This site on a bacterial YdhG-like domain-containing protein poses a mixed chemical problem. Tyrosines, tryptophans and methionines offer nonpolar surface, while arginines and lysines place positive charge among them. A binder must cover the first without stranding the second away from water or a polar partner.

Target sequence: MTAFIAAIADERRRADTKTVVKMLKRVTGCPPKMWGSSIIGFDRYAYEYASGRTGELCIIGVSPRKAALTLYIMPGFDAYESLMNKLGPHKTGKSCLYIKRLDDVDMDALAALCDASVKWMRAKYH

Starting design, a 64-residue minibinder: PPITIETVEYDDDEMDARMHIKGAIVRAEFKGAKLLSLEQINKDTVRVAFSDGLIVIVRKKPPQ

Predicted starting complex, target first:
């Protein structure tokens, strides 16, 4: 994980990644871990589909991608509309929050969003 | 119920693919739907069907 962050060429993306990692460590109480080649994940849960297919995933994660920081908010955003309205500039996919620069973002709102997602995910899968 | 088809694309990353597949399931379960099937269509594409008529196609993002 340390080598992965150090290898981020863009200084702002690297600094923002460190900030999000510190925040997610505080929110989850768990150490960061690499999930695959590019996702920094926190905590874990096991799953099994009806087909018998099994696996593990992190409860929440962040990936510094070329275009943006990607945060994985697995429940999506429909239940968190008031937090999303306070957050500042961002884009969303279905379960992904995309942030270009943290200095434009309300970090208390971001932490609250991540906390809400972590709590829901833990209640569902732990 | 009417069938709704949604497409979600992942980057060239196995773990990103898993996160998006599970995200589709989590979002549907958050709304009270049940997973009916999860089917690997090909090496890059999974089809996920839910009790409320939602079908999510999770596929690799096409090259630019």
């Amino acid at each position: 994980m340390t080598a992965f962050i150090a290898a981020i060429a863009d200084e702002r993306r690297r600094a923002d990644t460190k900030t999000v990692v510190k925040m997610l460590k505080r929110v989850t109480g768990c150490p960061p871990k690499m999930w695959g080649s590019s996702i920094i994940g926190f905590d874990r849960y096991a799953y099994e589909y009806a087909s018998g297919r099994t696996g593990e995933l992190c409860i929440i994660g962040v990936s510094p991608r070329k275009a943006a920081l990607t945060l994985y908010i697995m429940p999506g955003f429909d239940a968190y509309e008031s937090l999303m309205n306070k957050l500042g500039p961002h884009k969303t996919g279905k379960s992904c929050l995309y942030i270009k620069r943290l200095d434009d973002v309300d970090m208390d709102a971001l932490a609250a969003l991540c906390d809400a997602s972590v709590k829901w995910m833990r209640a569902k899968y732990h | 119920p009417p069938i709704t088809i949604e497409t979600v694309e992942y980057d060239d990353d196995e773990m990103d693919a898993r996160m998006h597949i599970k995200g589709a399931i989590v979002r549907a379960e958050f709304k009270g739907a049940k997973l009916l099937s999860l089917e690997q269509i090909n090496k890059d594409t999974v089809r996920v069907a839910f009790s409320d008529g939602l079908i999510v196609i999770v596929r690799k993002k096409p090259p630019q």

Structures and outcomes alike are computed: a model's view of the interface, not an experiment, decides each verdict.

## Variant 1: positions 16, 27 and 31

Asp16Ser, Arg27Met and Lys31Arg alter the binder's helix. Asp16 forms a salt bridge with target Arg65 and hydrogen-bonds to Tyr72. Arg27 lies against target Pro75, Gly76 and Lys94 and hydrogen-bonds to Ser95, while Lys31 pairs with target Asp78.

Predicted affinity falls steeply, and no reliable binding arrangement emerges. Removing two charged side chains with polar partners is a plausible cause, though the changes cannot be separated.

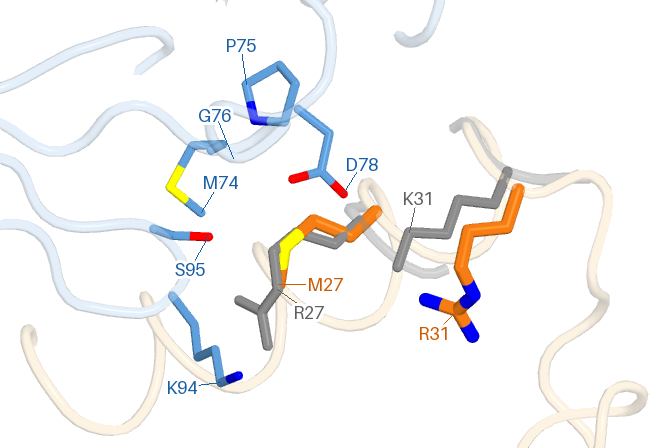
Arg27Met and Lys31Arg, overlaid on the earlier pose near target Pro75, Asp78 and Ser95, with old side chains gray, new ones orange and target residues blue. Here and below, any dashes link polar atoms that lie close in one sampled model; the text goes by what most predictions agree on, which may be fewer bonds.

## Variant 2: positions 6 and 27

Glu6Lys reverses a charge on the binder's first strand that pairs with target Lys94. Arg27Trp replaces the arginine spanning target Pro75, Gly76, Lys94 and Ser95.

The result is a fall in predicted affinity. Lys6 puts like charge beside target Lys94, and Trp27 retains only its Lys94 contact. The binder's acidic loop also rearranges around target Arg65. Repulsion and the lost hydrogen bond to Ser95 may both contribute.

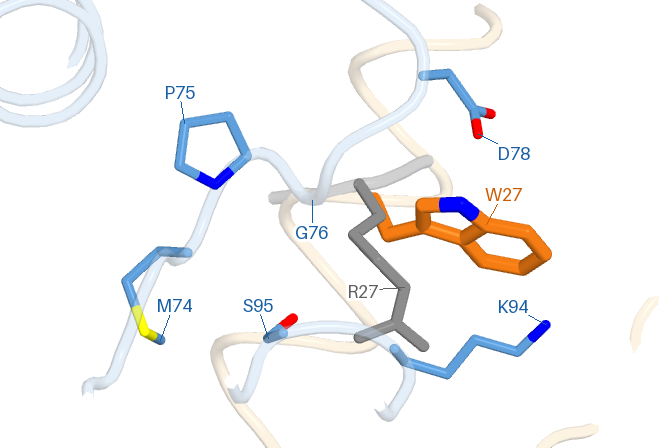
Arg27Trp beside target Pro75, Gly76, Lys94 and Ser95.

## Variant 3: positions 16 and 35

Asp16Ile removes the carboxylate engaging target Arg65 and Tyr72. Leu35Phe enlarges a binder loop residue that grazes target Tyr49.

Predicted affinity drops sharply, with no dependable placement for the binder. Isoleucine can neither balance a charge nor hydrogen-bond through its side chain, so it probably suits this spot poorly. The phenylalanine may share the blame.

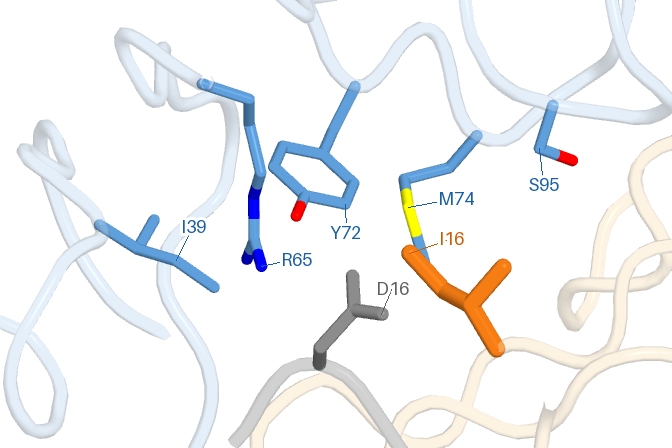
Asp16Ile, overlaid on the earlier pose near target Arg65 and Tyr72.

## Variant 4: positions 20 and 21

His20Phe and Ile21Val change helix residues at the interface's margin. His20 brushes target Tyr72 and Cys96, and Ile21 brushes target Tyr49.

Here predicted affinity falls. Phe20 does settle against Tyr72 and Cys96, and Val21 stays marginal, while binder Asp11 loses its packing on target Arg65. These contacts do not clearly explain the result, but added packing evidently guarantees no gain.

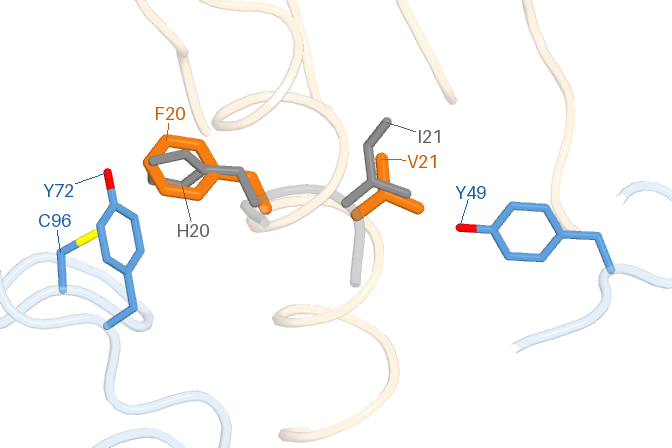
His20Phe and Ile21Val with target Tyr49, Tyr72 and Cys96.

## Variant 5: positions 18, 22 and 30

Arg18Asn, Lys22Ile and Phe30Trp run along the helix. Arg18 rests on target Leu57, Lys22 sits among target Tyr45, Tyr49, Leu57, Met74 and Tyr125, and Phe30 covers target Pro75, Ala79 and Trp120.

The combination lowers predicted affinity. Asn18 trades Leu57 for a hydrogen bond to target Arg53, Ile22 trades Tyr125 for Tyr47, and Trp30 keeps the same partners. Binder Glu29 and Lys31 lose their salt bridges to target Lys124 and Asp78. The branched isoleucine or larger ring may shift how the helix sits.

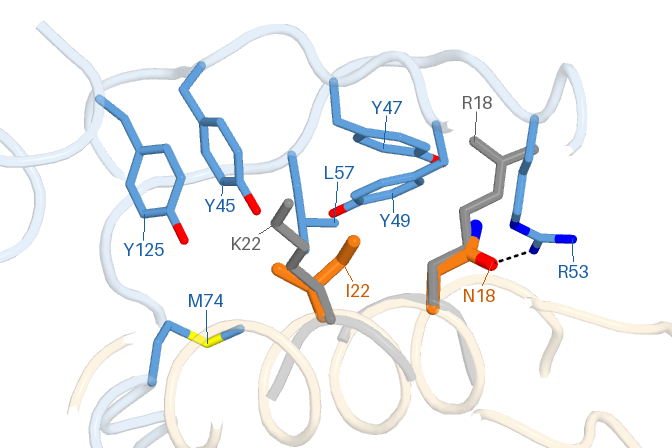
Lys22Ile and Arg18Asn among target Tyr45, Tyr47, Tyr49, Arg53 and Leu57.

## Variant 6: positions 16 and 18

Asp16Gln substitutes a longer, neutral amide for the partner of target Arg65 and Tyr72. Arg18Ser shortens the side chain lying on target Leu57.

A large fall in predicted affinity follows, and the binder's position becomes uncertain. Glutamine can still hydrogen-bond, which hints that polarity alone is insufficient at position 16, although losing the Leu57 contact could also matter.

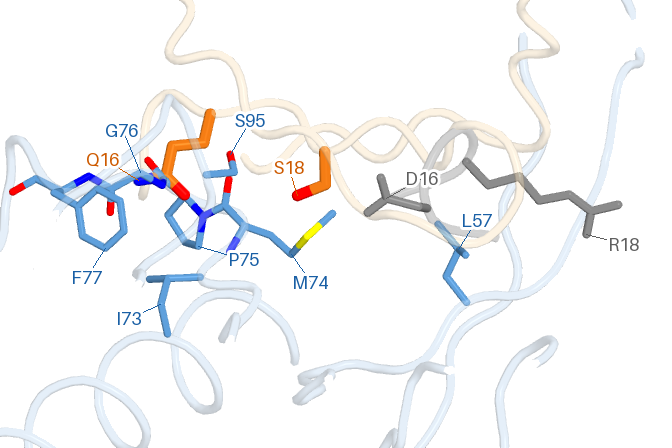
Asp16Gln and Arg18Ser, overlaid on the earlier pose with target Leu57, Met74 and Pro75.

## Variant 7: positions 6 and 22

Glu6Ala removes the salt bridge to target Lys94. Lys22Gly deletes the side chain surrounded by target Tyr45, Tyr49, Leu57, Met74 and Tyr125.

Predicted affinity rises greatly, and both changes carry forward into a new best design so far. Ala6 has no lasting target contact, and Gly22 only skims its neighbors. Binder Leu35 gains packing on target Ala50, while the Glu29 and Lys31 salt bridges disappear.

Burying lysine's charge in a largely nonpolar patch is costly, and its bulk may hold the helix away. Since the variant with isoleucine here fared worse, making room may matter as much as removing charge. Neither change is tested alone, however.

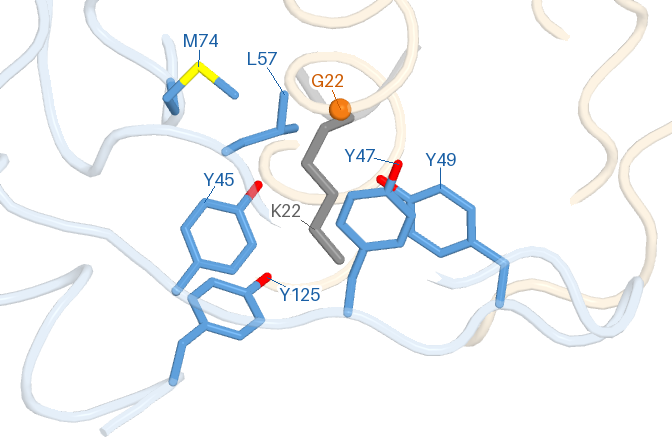
Lys22Gly facing target Tyr45, Tyr49, Leu57, Met74 and Tyr125.

## Variant 8: positions 6 and 48

Ala6Glu restores the original glutamate, and Val48Leu enlarges a residue on the binder's third strand. Neither Ala6 nor Val48 touches the target consistently.

Predicted affinity plunges, leaving no trustworthy pose. The contacts offer no explanation: leucine might disturb the binder's fold, or glutamate might be unfavorable in this background.

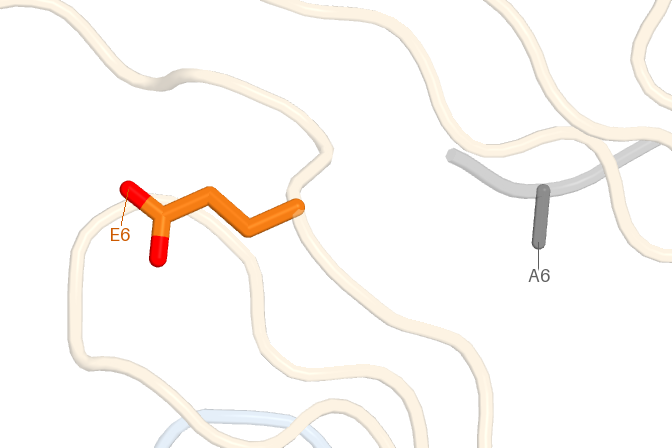
Ala6Glu, overlaid on the earlier pose, with no target residue close enough to draw.

## Variant 9: positions 30 and 38

Phe30Leu replaces the ring covering target Pro75, Ala79 and Trp120. Leu38Glu puts a charge on the binder's second strand, where leucine rests on target Tyr49.

This pair reduces predicted affinity. Leu30 reaches only Trp120. Glu38 keeps Tyr49 and adds a hydrogen bond to it, while binder Ile25 moves from Tyr49 to Tyr47. The new bond probably cannot repay the thinner coverage at position 30 and the cost of partly burying a carboxylate.

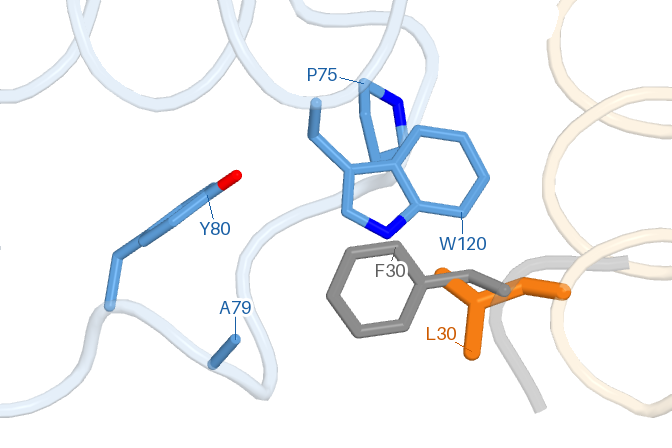
Phe30Leu near target Pro75, Ala79 and Trp120.

## Variant 10: positions 14, 20 and 23

Glu14Ala, His20Lys and Gly23Ala all lie in the helix. Glu14 has no regular target partner, His20 grazes target Cys96, and Gly23 lightly touches target Met74 and Ser95.

Predicted affinity rises, and all three changes join the best design so far. Ala23 now packs against Met74, while Ala14 and Lys20 remain peripheral. Binder Asp16 loses its salt bridge but still contacts target Arg65 and Tyr72, and Leu35 leaves target Ala50. The added methyl at position 23 may fill a small gap, and alanine generally stabilizes helices, but the credit cannot be assigned.

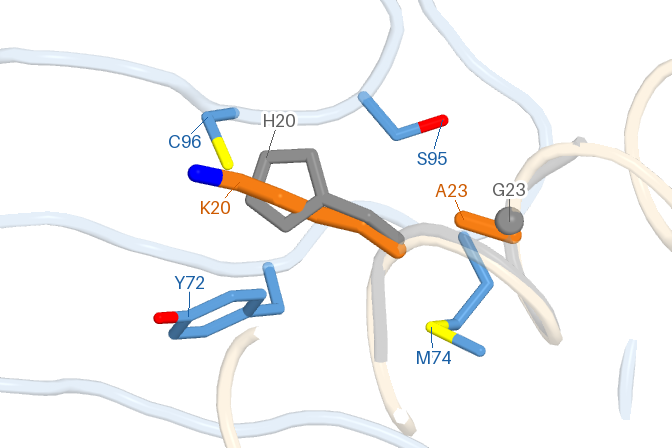
Gly23Ala and His20Lys beside target Tyr72, Met74, Ser95 and Cys96.

## Variant 11: positions 45, 51 and 63

Thr45Ile changes the binder's third strand, and Ser51Asp and Pro63Ser change loop positions. None of the old residues contacts the target persistently.

Predicted affinity holds about level, and the changes are not kept. The new residues also stay clear of the target, which likely explains the tolerance.

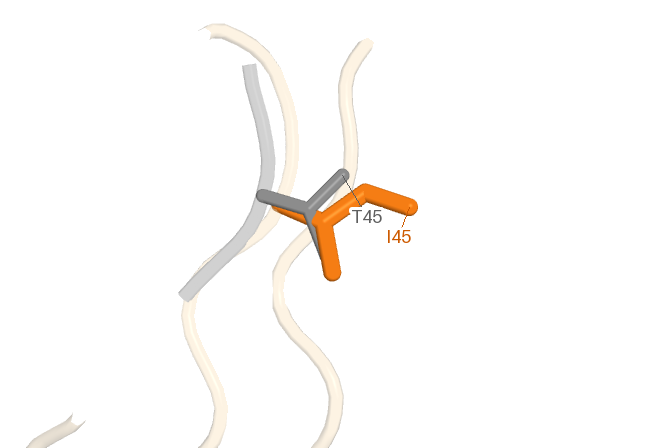
Thr45Ile, with no target residue within drawing range.

## Variant 12: positions 1, 39 and 49

Pro1Asn alters the binder's first residue, and Glu39Gln and Ala49Thr alter its strands. All three sit outside the interface.

There is little change in predicted affinity, so the best design so far stands. The replacements find no target partners and presumably leave the binding face intact.

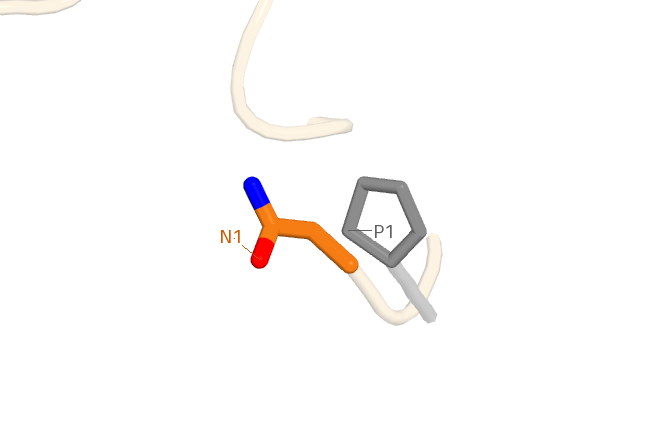
Pro1Asn, with no target residue nearby to show.

## Variant 13: positions 16, 30 and 38

Asp16Asn neutralizes the residue touching target Arg65 and Tyr72. Phe30Tyr adds a hydroxyl to the ring on target Pro75, Ala79 and Trp120. Leu38Phe enlarges a side chain now lying on target Tyr49 and Arg53.

Predicted affinity falls a long way. Asn16 and Tyr30 keep their partners, but Phe38 loses Arg53, and binder Val8 and Glu29 come off target Lys94 and Lys124. Asparagine closely matches aspartate's shape, so negative charge near Arg65 may matter even without a tight salt bridge. The altered aromatics could also contribute.

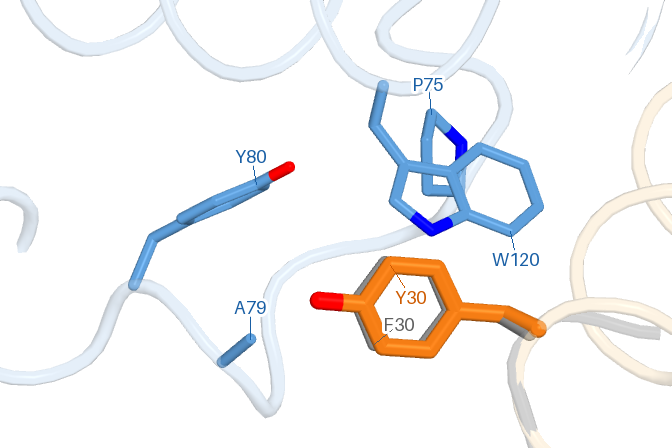
Phe30Tyr with target Pro75, Ala79 and Trp120.

## Variant 14: positions 21, 36 and 38

Ile21Val and Leu36Ile change binder residues that just reach target Arg53 and Ala50, respectively. Leu38Met changes the one resting on target Tyr49 and Arg53.

Predicted affinity is essentially unmoved, and nothing carries forward. Val21 and Ile36 lose their faint contacts, while Met38 keeps both partners. A flexible nonpolar chain seems able to stand in for leucine.

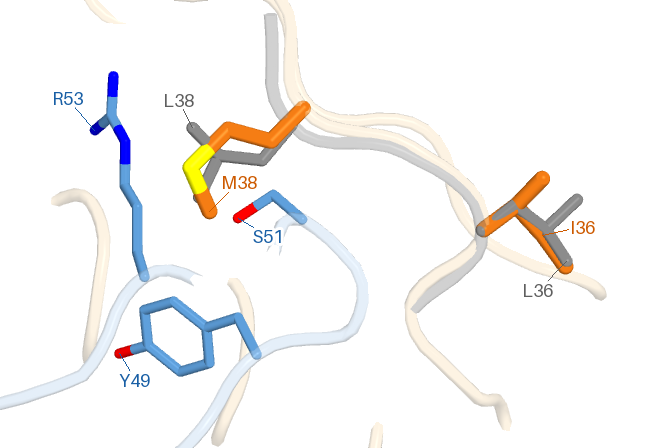
Leu38Met and Leu36Ile near target Tyr49, Ser51 and Arg53.

## Variant 15: positions 16, 26 and 30

Asp16Asn again removes the charge beside target Arg65 and Tyr72. Val26Ser alters a residue nestled among target Met74, Pro75, Trp120, Met121 and Tyr125, and Phe30Val shrinks the cover over target Pro75, Ala79 and Trp120.

The fall in predicted affinity is large. Asn16 retains only its Tyr72 hydrogen bond. Ser26 hydrogen-bonds to Tyr125 but packs only on Met74, and Val30 loses Ala79. Stripping nonpolar surface from this cluster probably compounds the loss of charge.

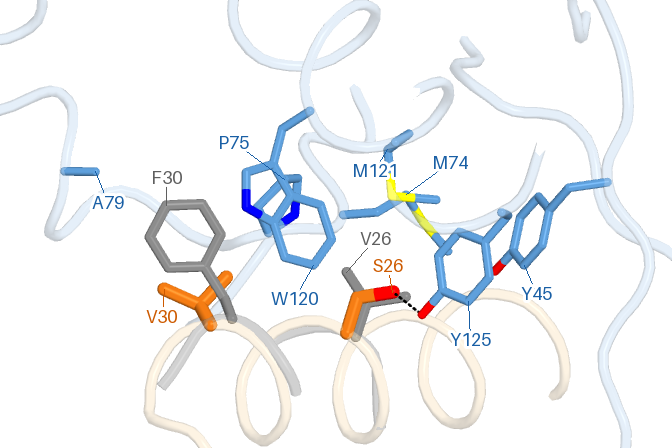
Val26Ser and Phe30Val facing target Met74, Pro75, Trp120, Met121 and Tyr125.

## Variant 16: positions 13, 16 and 35

Asp13Ala removes a binder loop carboxylate that hydrogen-bonds to target Ser38 and pairs with Arg65. Asp16Gln neutralizes another partner of Arg65, and Leu35Thr shortens a residue lying on target Tyr49.

Predicted affinity falls heavily, and no convincing complex forms. Withdrawing two negative charges from around Arg65 is the likeliest reason, though the threonine may add to it.

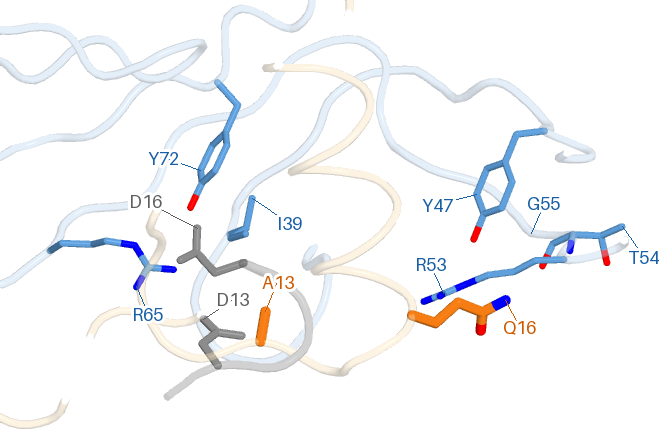
Asp16Gln and Asp13Ala, overlaid on the earlier pose near target Ile39, Arg65 and Tyr72.

## The resulting design

The overall best is variant 10, carrying Glu6Ala, Glu14Ala, His20Lys, Lys22Gly and Gly23Ala. Its predicted affinity is far above the starting design's, and its interface is modelled with confidence.

Final sequence: PPITIATVEYDDDAMDARMKIGAAIVRAEFKGAKLLSLEQINKDTVRVAFSDGLIVIVRKKPPQ

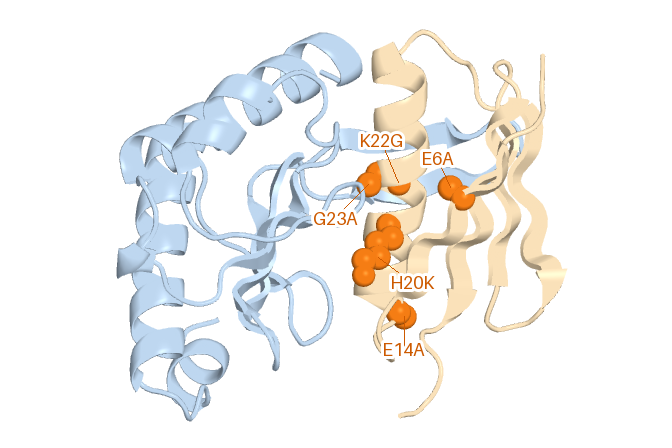
The whole final complex, with the target pale blue, the binder pale orange and side chains that differ from the start as orange spheres.

## What this target wants

The predictions favor an acidic cluster of binder Asp11, Asp13 and Asp16 around target Arg65. Every variant replacing Asp16 falls sharply, although each carries other changes too.

They also favor nonpolar side chains along the helix. Met15 meets target Trp35 and Ile39, and Met19 meets Leu57, Tyr72 and Met74, though neither methionine is varied. Val26 and Phe30 cover the patch around target Pro75 and Trp120. Between these anchors, small residues appear to fit best, with Gly22 and Ala23 facing target Met74. Binder Arg18 and Arg27 supply long chains that both pack and hydrogen-bond, and leucine or methionine suits position 38 against target Tyr49 and Arg53.

The modelled outcomes argue against neutralizing position 16, placing bulk at 22, shrinking 26 or 30, or putting positive charge at 6 beside target Lys94. Most changes away from the interface have little predicted effect, but even there the binder's own fold deserves care.